A nanobody against an FkbM family methyltransferase

Target, an FkbM family methyltransferase from Pseudomonadota: MLYETKDNFKIYLDLRQYHMTFGIFNGQYEKFDIDIIKAVTPDKGVFFDVGGNVGYYSLSVATKPNFSGKIVSFEPLPHLWNLFSKSIVENKLSKIVTVHKLALADAPGTMELNTAEHTVNAGATSLIAGSGNTKSERSTKVETLDAMAKGLKPDSIKIDIEGAEGLFFAGAVKTIPASNPTMLVEVNREVLATLSKTTPGRIFDRLAGWGYEVWEVLEDSVRQLPTPQAIDTAFPAGRVANILAIHPDRKRDVAERLKTLNLTL

Starting nanobody (VHH): QVQLQESGGGLVQAGGSLRLSCAASGNNFRTNVMGWYRQAPGKEREFVAAINRVGKTLYADSVKGRFTISRDNAKNTVYLQMNSLKPEDTAVYYCASGPSGYWGQGTQVTVSS

Co-folded model of the target and the binder:
Amino acid sequence: MLYETKDNFKIYLDLRQYHMTFGIFNGQYEKFDIDIIKAVTPDKGVFFDVGGNVGYYSLSVATKPNFSGKIVSFEPLPHLWNLFSKSIVENKLSKIVTVHKLALADAPGTMELNTAEHTVNAGATSLIAGSGNTKSERSTKVETLDAMAKGLKPDSIKIDIEGAEGLFFAGAVKTIPASNPTMLVEVNREVLATLSKTTPGRIFDRLAGWGYEVWEVLEDSVRQLPTPQAIDTAFPAGRVANILAIHPDRKRDVAERLKTLNLTL
Amino acid sequence: QVQLQESGGGLVQAGGSLRLSCAASGNNFRTNVMGWYRQAPGKEREFVAAINRVGKTLYADSVKGRFTISRDNAKNTVYLQMNSLKPEDTAVYYCASGPSGYWGQGTQVTVSS
């Protein structure tokens, strides 16, 4: 279903993902989080969209005023990749936005697409997600970010891969320290434990090991999480939200950009 | 929490019209997307129509031009006006509220040839 957003771009909506589709249709899908990633991405910057889905984050960044940078996205699910690809063409963004049909993790290979994600998201969204994914369509190519970046240095990354975030970071040990991108990362304790065999506190430890400050993204504000215990407390079972990871080398620039959202770091 | 109650279903001859209503209780009606889905026997539930908080609408291709969704925020009610009904429109019609994922119990619409 092709829909024209309030930001004057067109997007192919997946009616089987009614949470996201109704959120986009209502102009409320992760609006604050999207505003953050748009603000922290420079006009000529490089944005990586890991778990691009139908492309809402990528298309939102690509169409922000004065954007002339580059966007590289990764979406392993063939149906979502296809909708995203069609939206890129519809908006004439093929020179700016590339979407790869693969998953990012800790090593190259093949992976079954997110059986635990289907289980975790089985609630009301399953009522419209009755599509005919076959067992062969539930398998995808896997690469590392370090292999796929090919020397491109991201200024910002959005990571939402339904619990594979720990595996993603393990495959990004060259790219992230080389460029210190500002990162928006989904945290879900239950799927991190299942798919990455890790915890929010251990995700914090990896980010802190690269020198990052970690900030919780709230409804209309951000709050620093200074310790692994703070993130573990902030993300109990059942809570899903984003954190914002800011490297000190970018903090002054990021703080200035976030003033447009009335945020103070 | 939102509770949704559909009404207005029934038996109608092909070419006829029917108006479904969905009364919502609880908070956030005015800020939610309201929609209609349907499920025929032995088939998967399918999208029919949706209306957002500012009154923009979406329709499935199979009903476009025949069905009209509307909302009355003062009455916390969403409507589906169904014109030029076909036997293929026979289904249980469900009201939905999103993005939070609340559903009504459904109302039967039967279109006789």
């Amino acid at each position: 279903m092709l829909y024209e957003t309030k930001d004057n771009f067109k997007i192919y909506l997946d009616l089987r993902q009614y949470h996201m589709t109704f959120g986009i249709f209502n102009g409320q899908y992760e609006k604050f989080d999207i505003d953050i990633i748009k603000a922290v991405t420079p006009d000529k910057g490089v944005f990586f969209d890991v778990g691009g889905n139908v492309g809402y984050y990528s298309l939102s960044v690509a169409t922000k005023p004065n954007f002339s940078g580059k966007i590289v996205s990764f979406e392993p699910l063939p149906h979502l990749w296809n909708l995203f690809s069609k939206s890129i063409v519809e908006n004439k963004l093929s020179k700016i936005v590339t979407v790869h049909k693969l998953a990012l993790a800790d090593a190259p290979g093949t992976m079954e697409l997110n059986t635990a994600e289907h289980t975790v998201n089985a609630g009301a969204t399953s009522l419209i997600a009755g599509s005919g994914n076959t067992k062969s369509e539930r398998s995808t190519k896997v690469e590392t970010l370090d292999a796929m970046a090919k020397g491109l240095k991201p200024d910002s990354i959005k990571i939402d891969i339904e619990g594979a975030e720990g595996l993603f970071f393990a495959g990004a040990v060259k790219t992230i320290p080389a460029s210190n991108p500002t990162m928006l990362v989904e945290v879900n304790r239950e799927v991190l434990a299942t798919l990455s065999k890790t915890t929010p506190g251990r995700i914090f430890d990896r980010l802190a090991g690269w020198g990052y400050e970690v900030w919780e993204v709230l409804e209309d504000s951000v709050r620093q999480l200074p310790t692994p215990q703070a993130i573990d407390t902030a993300f109990p079972a059942g809570r899903v939200a984003n954190i914002l990871a800011i490297h000190p080398d970018r903090k002054r620039d990021v703080a200035e950009r976030l003033k447009t959202l009335n945020l103070t770091l | 929490q939102v509770q949704l109650q559909e009404s207005g279903g029934g038996l109608v001859q092909a070419g006829g019209s029917l108006r479904l209503s969905c009364a919502a209780s609880g908070n956030n009606f005015r800020t939610n997307v309201m929609g209609w889905y349907r499920q025929a026997p032995g088939k998967e539930r399918e999208f029919v129509a949706a209306i957002n908080r500012v009154g923009k609408t979406l329709y499935a291709d199979s009903v476009k031009g025949r069905f009209t969704i509307s909302r009355d925020n003062a009455k916390n009610t969403v409507y589906l006006q169904m014109n030029s009904l076909k036997p293929e429109d026979t289904a249980v019609y469900y009201c939905a509220s999103g993005p939070s994922g609340y559903w009504g119990q459904g109302t039967q619409v039967t279109v006789s040839s």

Residues are numbered sequentially along each chain, not by an antibody scheme. The site centers on a helical stretch of the target bearing Y18, H19, F22, F25 and N26, with strand residue M1 and loop residues L15 and Q28 nearby. The binder meets it with all three CDRs and part of the framework. All structures, and all judgments of whether binding rises, falls or holds, are computed rather than measured. Each design is made from, and compared with, the best one so far, called the parent.

Design 1. K56E replaces a CDR2 lysine that lies against target F25. The binder is predicted to be much tighter than the parent. E56 keeps the F25 contact and also packs against and hydrogen-bonds to target Y3. A carboxylate is a good acceptor for a tyrosine hydroxyl, which probably explains the gain. E56 is carried forward.

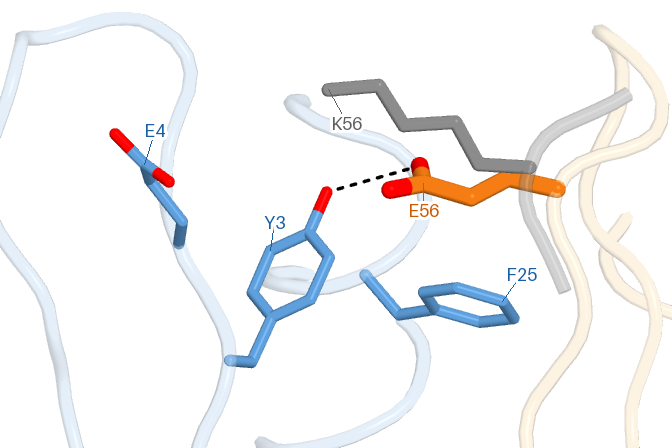
K56E with target Y3, E4 and F25; in close-ups the old side chain is gray, the new one orange and target residues blue. Dashes in these pictures mark polar contacts in a single prediction; only those that persist from model to model count as bonds in the text.

Design 2. V33H replaces a CDR1 valine nestled against target F22, F25 and N26, and P99S replaces a CDR3 proline that contacts target H19 and G23 and makes a backbone hydrogen bond to H19. Computed binding is sharply down. H33 bonds to the F22 backbone but leaves F25, while S99 only grazes H19. Binder E44 gains a salt bridge to target R16, but E56 loses its bond to Y3. Polar side chains may suit these packing positions poorly.

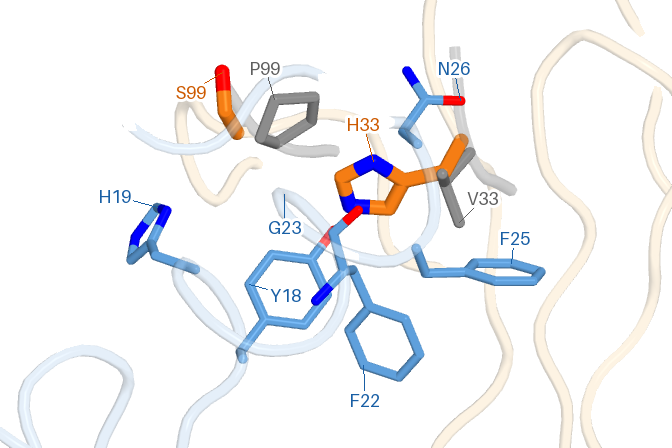
V33H and P99S with target Y18, H19, F22, G23, F25 and N26.

Design 3. V33L enlarges the same valine, and G98L adds a side chain in CDR3, where glycine just brushes target F22. Predicted affinity falls steeply. The model finds no reliable pose, so new contacts cannot be read. Either leucine could crowd F22.

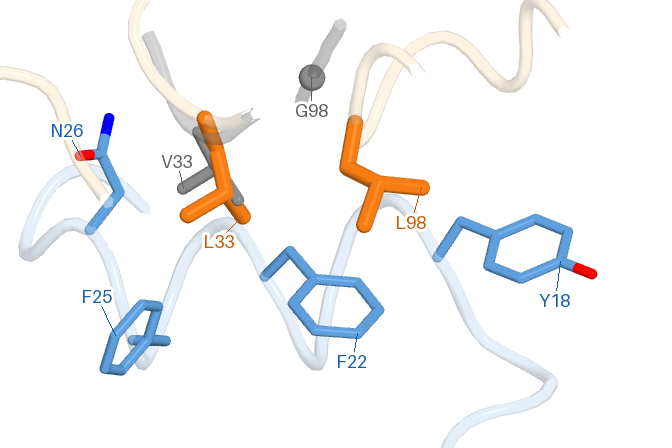
V33L and G98L with target Y18, F22, F25 and N26.

Design 4. V33L is paired with L58F, at a CDR2 leucine resting on target M1 and F25. The modelled complex appears far less stable than the parent's. Again the pose is uncertain. The shared replacement suggests little spare room at position 33, although leucine is never tested there alone.

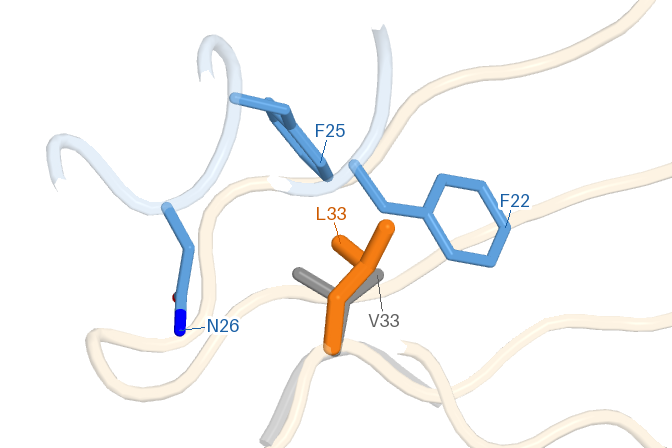
V33L, laid onto the parent's pose, with target F22, F25 and N26.

Design 5. T31G removes a CDR1 side chain from a residue whose backbone bonds to target N26, and G101L replaces a CDR3 glycine in marginal contact with target Y18. This is predicted to be a better binder than the parent. G31 keeps the backbone bond, and L101 packs against Y18. Covering the aromatic ring with leucine is a plausible source of the gain, but the replacements are not separated. Both are carried forward.

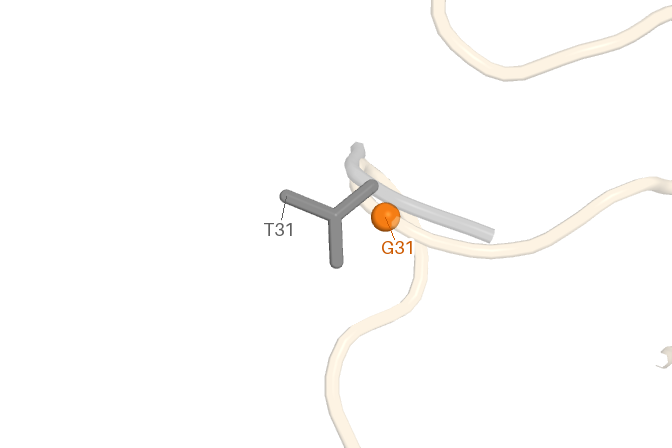
T31G, with no target residue close enough to be drawn.

Design 6. V33P replaces the valine against target F22, F25 and N26, and P99Y replaces the proline, which in this parent packs on target F22 and G23 and bonds to H19 through its backbone. Predicted affinity is greatly decreased. Y99 keeps those contacts and adds a hydrogen bond to target Q28, but P33 no longer reaches F25. That lost packing may contribute, though either replacement could be responsible.

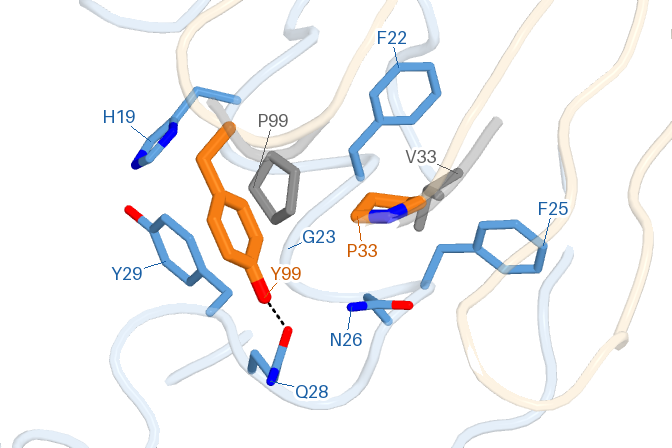
V33P and P99Y with target H19, F22, G23, F25, N26, Q28 and Y29.

Design 7. N32K changes a CDR1 residue that only skims target N26, and P99Y again replaces the proline beside H19, F22 and G23. The binder is likely looser than the parent. K32 stays peripheral, Y99 hydrogen-bonds to target N26 and Q28, and binder F47 and A50 gain packing on F22. These richer contacts do not explain the loss.

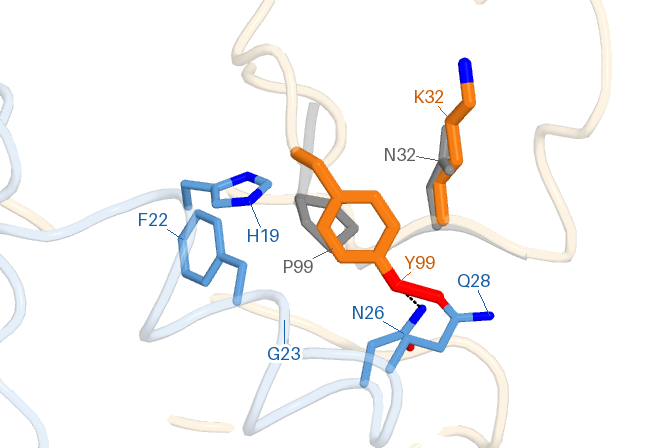
N32K and P99Y with target H19, F22, G23, N26 and Q28.

Design 8. V54G, at a CDR2 position with no lasting target contact, accompanies P99Y at the same proline. Computed binding is down. G54 also stays clear of the target, while Y99 packs only against H19. Losing the backbone bond and the contacts with F22 and G23 is a possible cause.

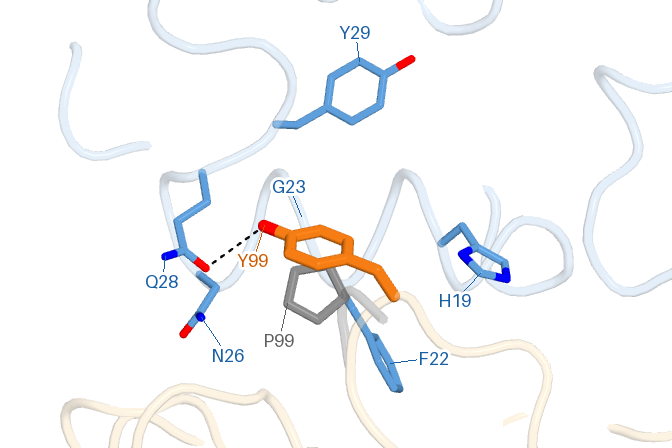
P99Y with target H19, F22, G23, N26, Q28 and Y29.

Design 9. P99Y is made alone, at the proline that contacts target H19, F22 and G23. Predicted affinity drops steeply. Y99 again touches only H19. Proline restricts the backbone, so removing it next to the flexible G98 may leave CDR3 poorly organized. The contacts do not show why designs 7 and 8 lose less.

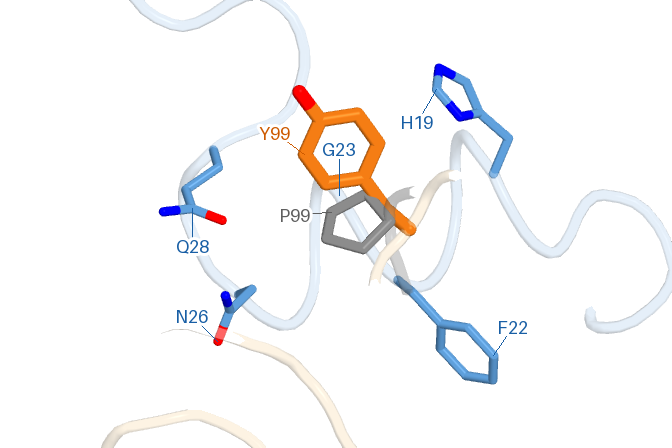
P99Y with target H19, F22, G23, N26 and Q28.

Design 10. P99Y at that proline is joined by R53K, at a CDR2 arginine that packs on target N26 and Q28 and makes two kinds of hydrogen bond to N26. The modelled complex appears less stable than the parent's. K53 loses Q28 and the bond to the N26 backbone, and Y99 engages only Q28. The tyrosine's shifting contacts across these designs fit a mobile loop, and its presence obscures the effect of R53K.

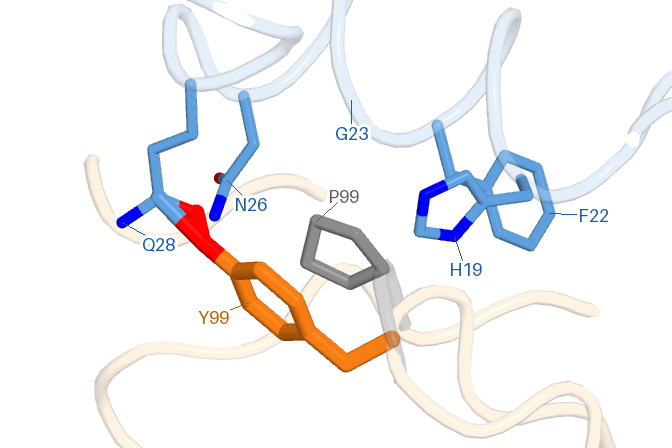
P99Y with target H19, F22, G23, N26 and Q28.

Design 11. S100T changes a CDR3 serine with no persistent contact, and L101R replaces the leucine on target Y18. This is predicted to be a poorer binder than the parent. R101 still packs on Y18, and T100 grazes it. Binder A96 and S97 gain contacts with Y18, and A50 with F22, but P99 leaves F22. The loop may have shifted unfavorably, or a charged side chain may cover Y18 less well than leucine.

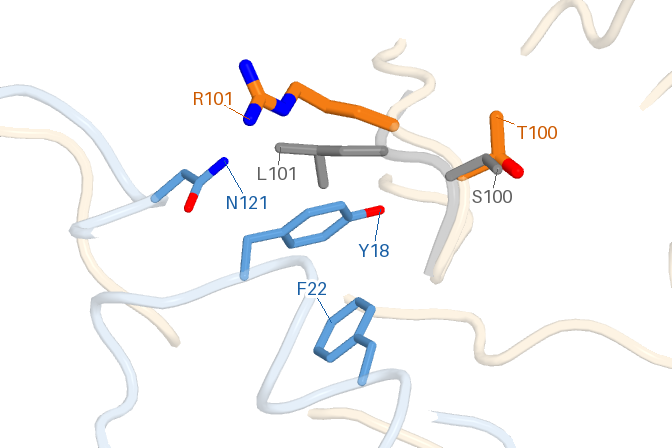
S100T and L101R with target Y18, F22 and N121.

Design 12. G98P replaces the glycine that brushes target F22, and P99Y replaces the proline against H19, F22 and G23. Predicted affinity is increased relative to the parent. P98 packs on F22, while Y99 hydrogen-bonds to H19 and packs against H19, F22, G23 and Q28. In the framework, F47 gains contact with F22 as Y37 loses it. This design differs from design 9 only by G98P, so that replacement turns a large predicted loss into a gain, probably by restoring stiffness to the loop and seating the tyrosine. Both replacements are carried forward.

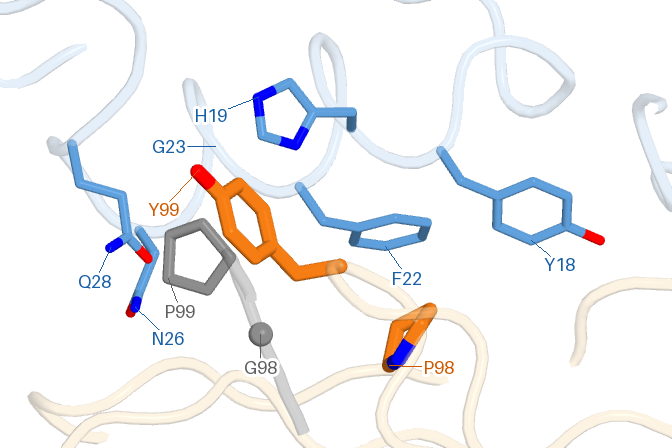
G98P and P99Y with target Y18, H19, F22, G23, N26 and Q28.

Design 13. N52Y replaces a CDR2 asparagine that bonds to the backbone of target F25 and packs against F25 and N26. The binder is likely much looser than the parent. No dependable pose emerges. Tyrosine is probably too large to fit here and make the amide's close backbone bond.

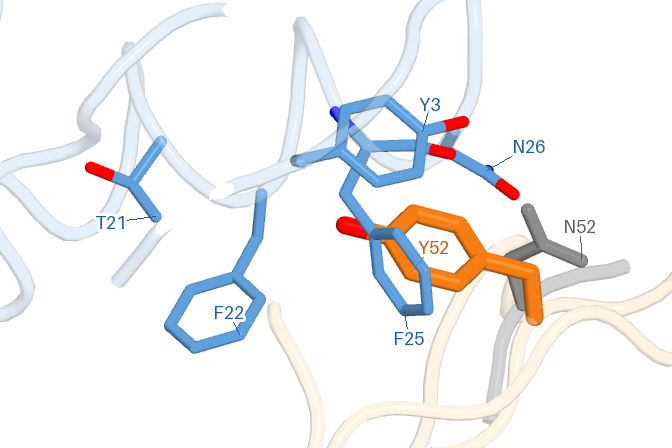
N52Y, laid onto the parent's pose, with target Y3, T21, F22, F25 and N26.

Design 14. L58N replaces the leucine that now lies against target M1, Y3 and F25. Computed binding is sharply down. The model cannot place the binder with confidence. Asparagine is close to leucine in size, so the likely problem is a polar amide in a hydrophobic patch.

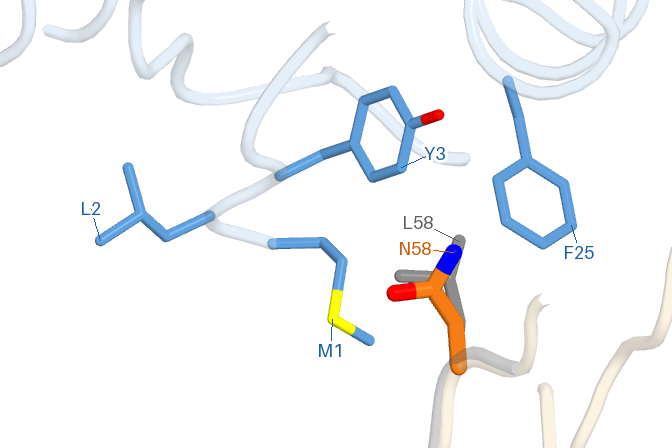
L58N, laid onto the parent's pose, with target M1, L2, Y3 and F25.

Design 15. E56K and P98G restore two starting residues, replacing the glutamate that bonds to target Y3 and the proline on target F22. Predicted affinity falls a long way. K56 only skims Y3, E4 and F25, and G98 only skims F22. Binder Y37 regains F22, but Y99 loses Q28. Designs 1, 9 and 12 suggest that both reversals contribute.

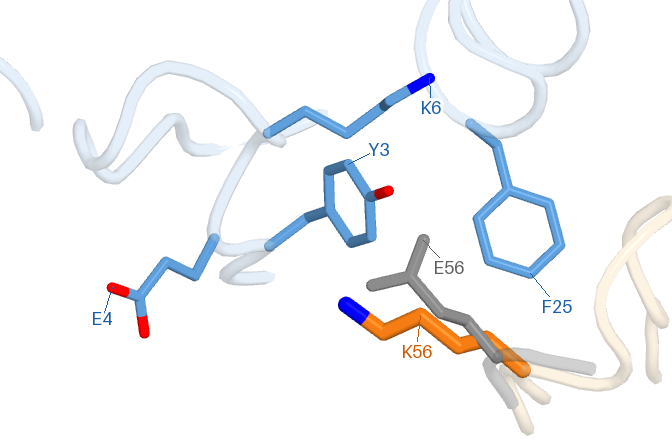
E56K with target Y3, E4, K6 and F25.

Design 16. V54S changes the valine that stays clear of the target, and Y99F removes the hydroxyl from the tyrosine that bonds to target H19. The modelled complex appears about as stable as the parent's, and the parent is retained. S54 grazes target K6. F99 loses the hydrogen bond but keeps the packing on H19, F22, G23 and Q28, suggesting that the ring matters more than the hydroxyl.

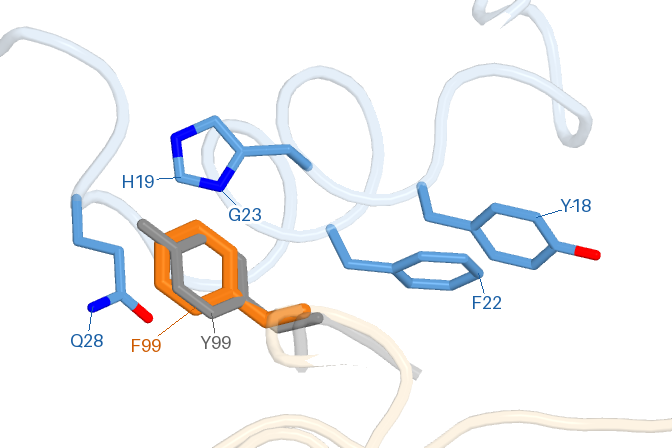
Y99F with target Y18, H19, F22, G23 and Q28.

Design 17. T57Q changes a CDR2 threonine at the edge of target F25, and L58Y replaces the leucine on M1, Y3 and F25. This is predicted to be a far poorer binder than the parent. The binder adopts a different pose, in which Q57 makes no lasting contact and Y58 lies on target M1 and L15, away from Y3 and F25. As with L58F, the ring may be too bulky, although neither aromatic replacement is tested alone.

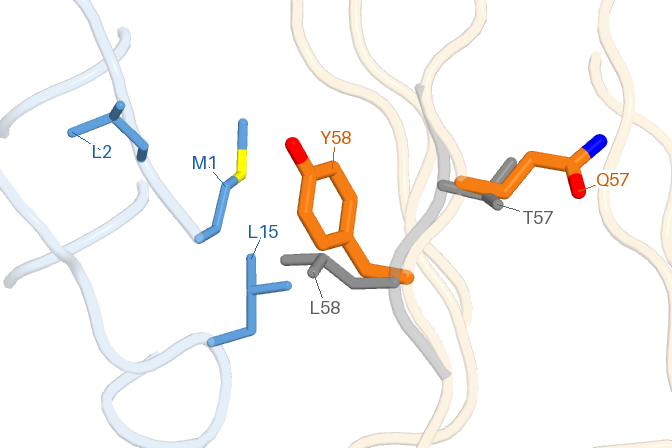
T57Q and L58Y, with the parent laid onto the new pose, beside target M1, L2 and L15.

The best overall is design 12, which carries T31G, K56E, G98P, P99Y and G101L. It is predicted to bind far better than the starting nanobody, and its interface is modelled with confidence.

Final design: QVQLQESGGGLVQAGGSLRLSCAASGNNFRGNVMGWYRQAPGKEREFVAAINRVGETLYADSVKGRFTISRDNAKNTVYLQMNSLKPEDTAVYYCASPYSLYWGQGTQVTVSS

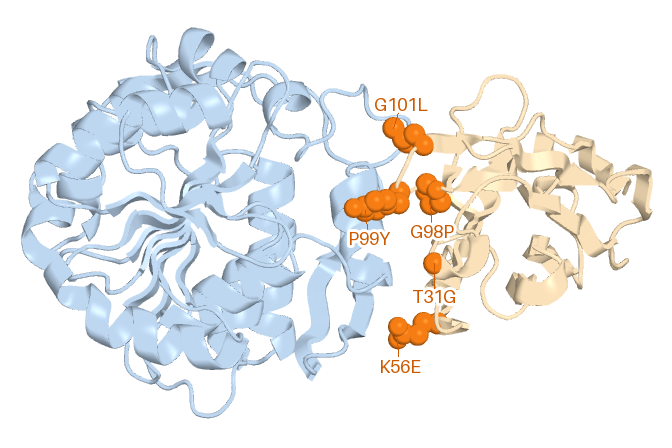
The final complex, with the target pale blue, the binder pale orange and side chains that differ from the start as orange spheres.

The predictions favor a binder that fits closely around target F22, F25 and N26. This means a compact hydrophobic valine at binder position 33, a small hydrogen-bonding asparagine at 52 and an aliphatic leucine at 58, with glutamate at 56 to engage target Y3. G31 and R53 hold N26 through hydrogen bonds involving the backbone. In CDR3, the predictions favor proline at 98 against F22, followed by tyrosine or phenylalanine at 99 across H19, G23 and Q28. Leucine at 101 joins framework Y37 and W103 on target Y18, while F47 covers M1, L15 and F22.

The predictions disfavor lysine at 56, tyrosine at 52, asparagine at 58 and tyrosine at 99 when glycine precedes it. Aromatic rings at 58, arginine at 101 and the replacements tried at 33 also look unfavorable, though that evidence comes only from paired replacements.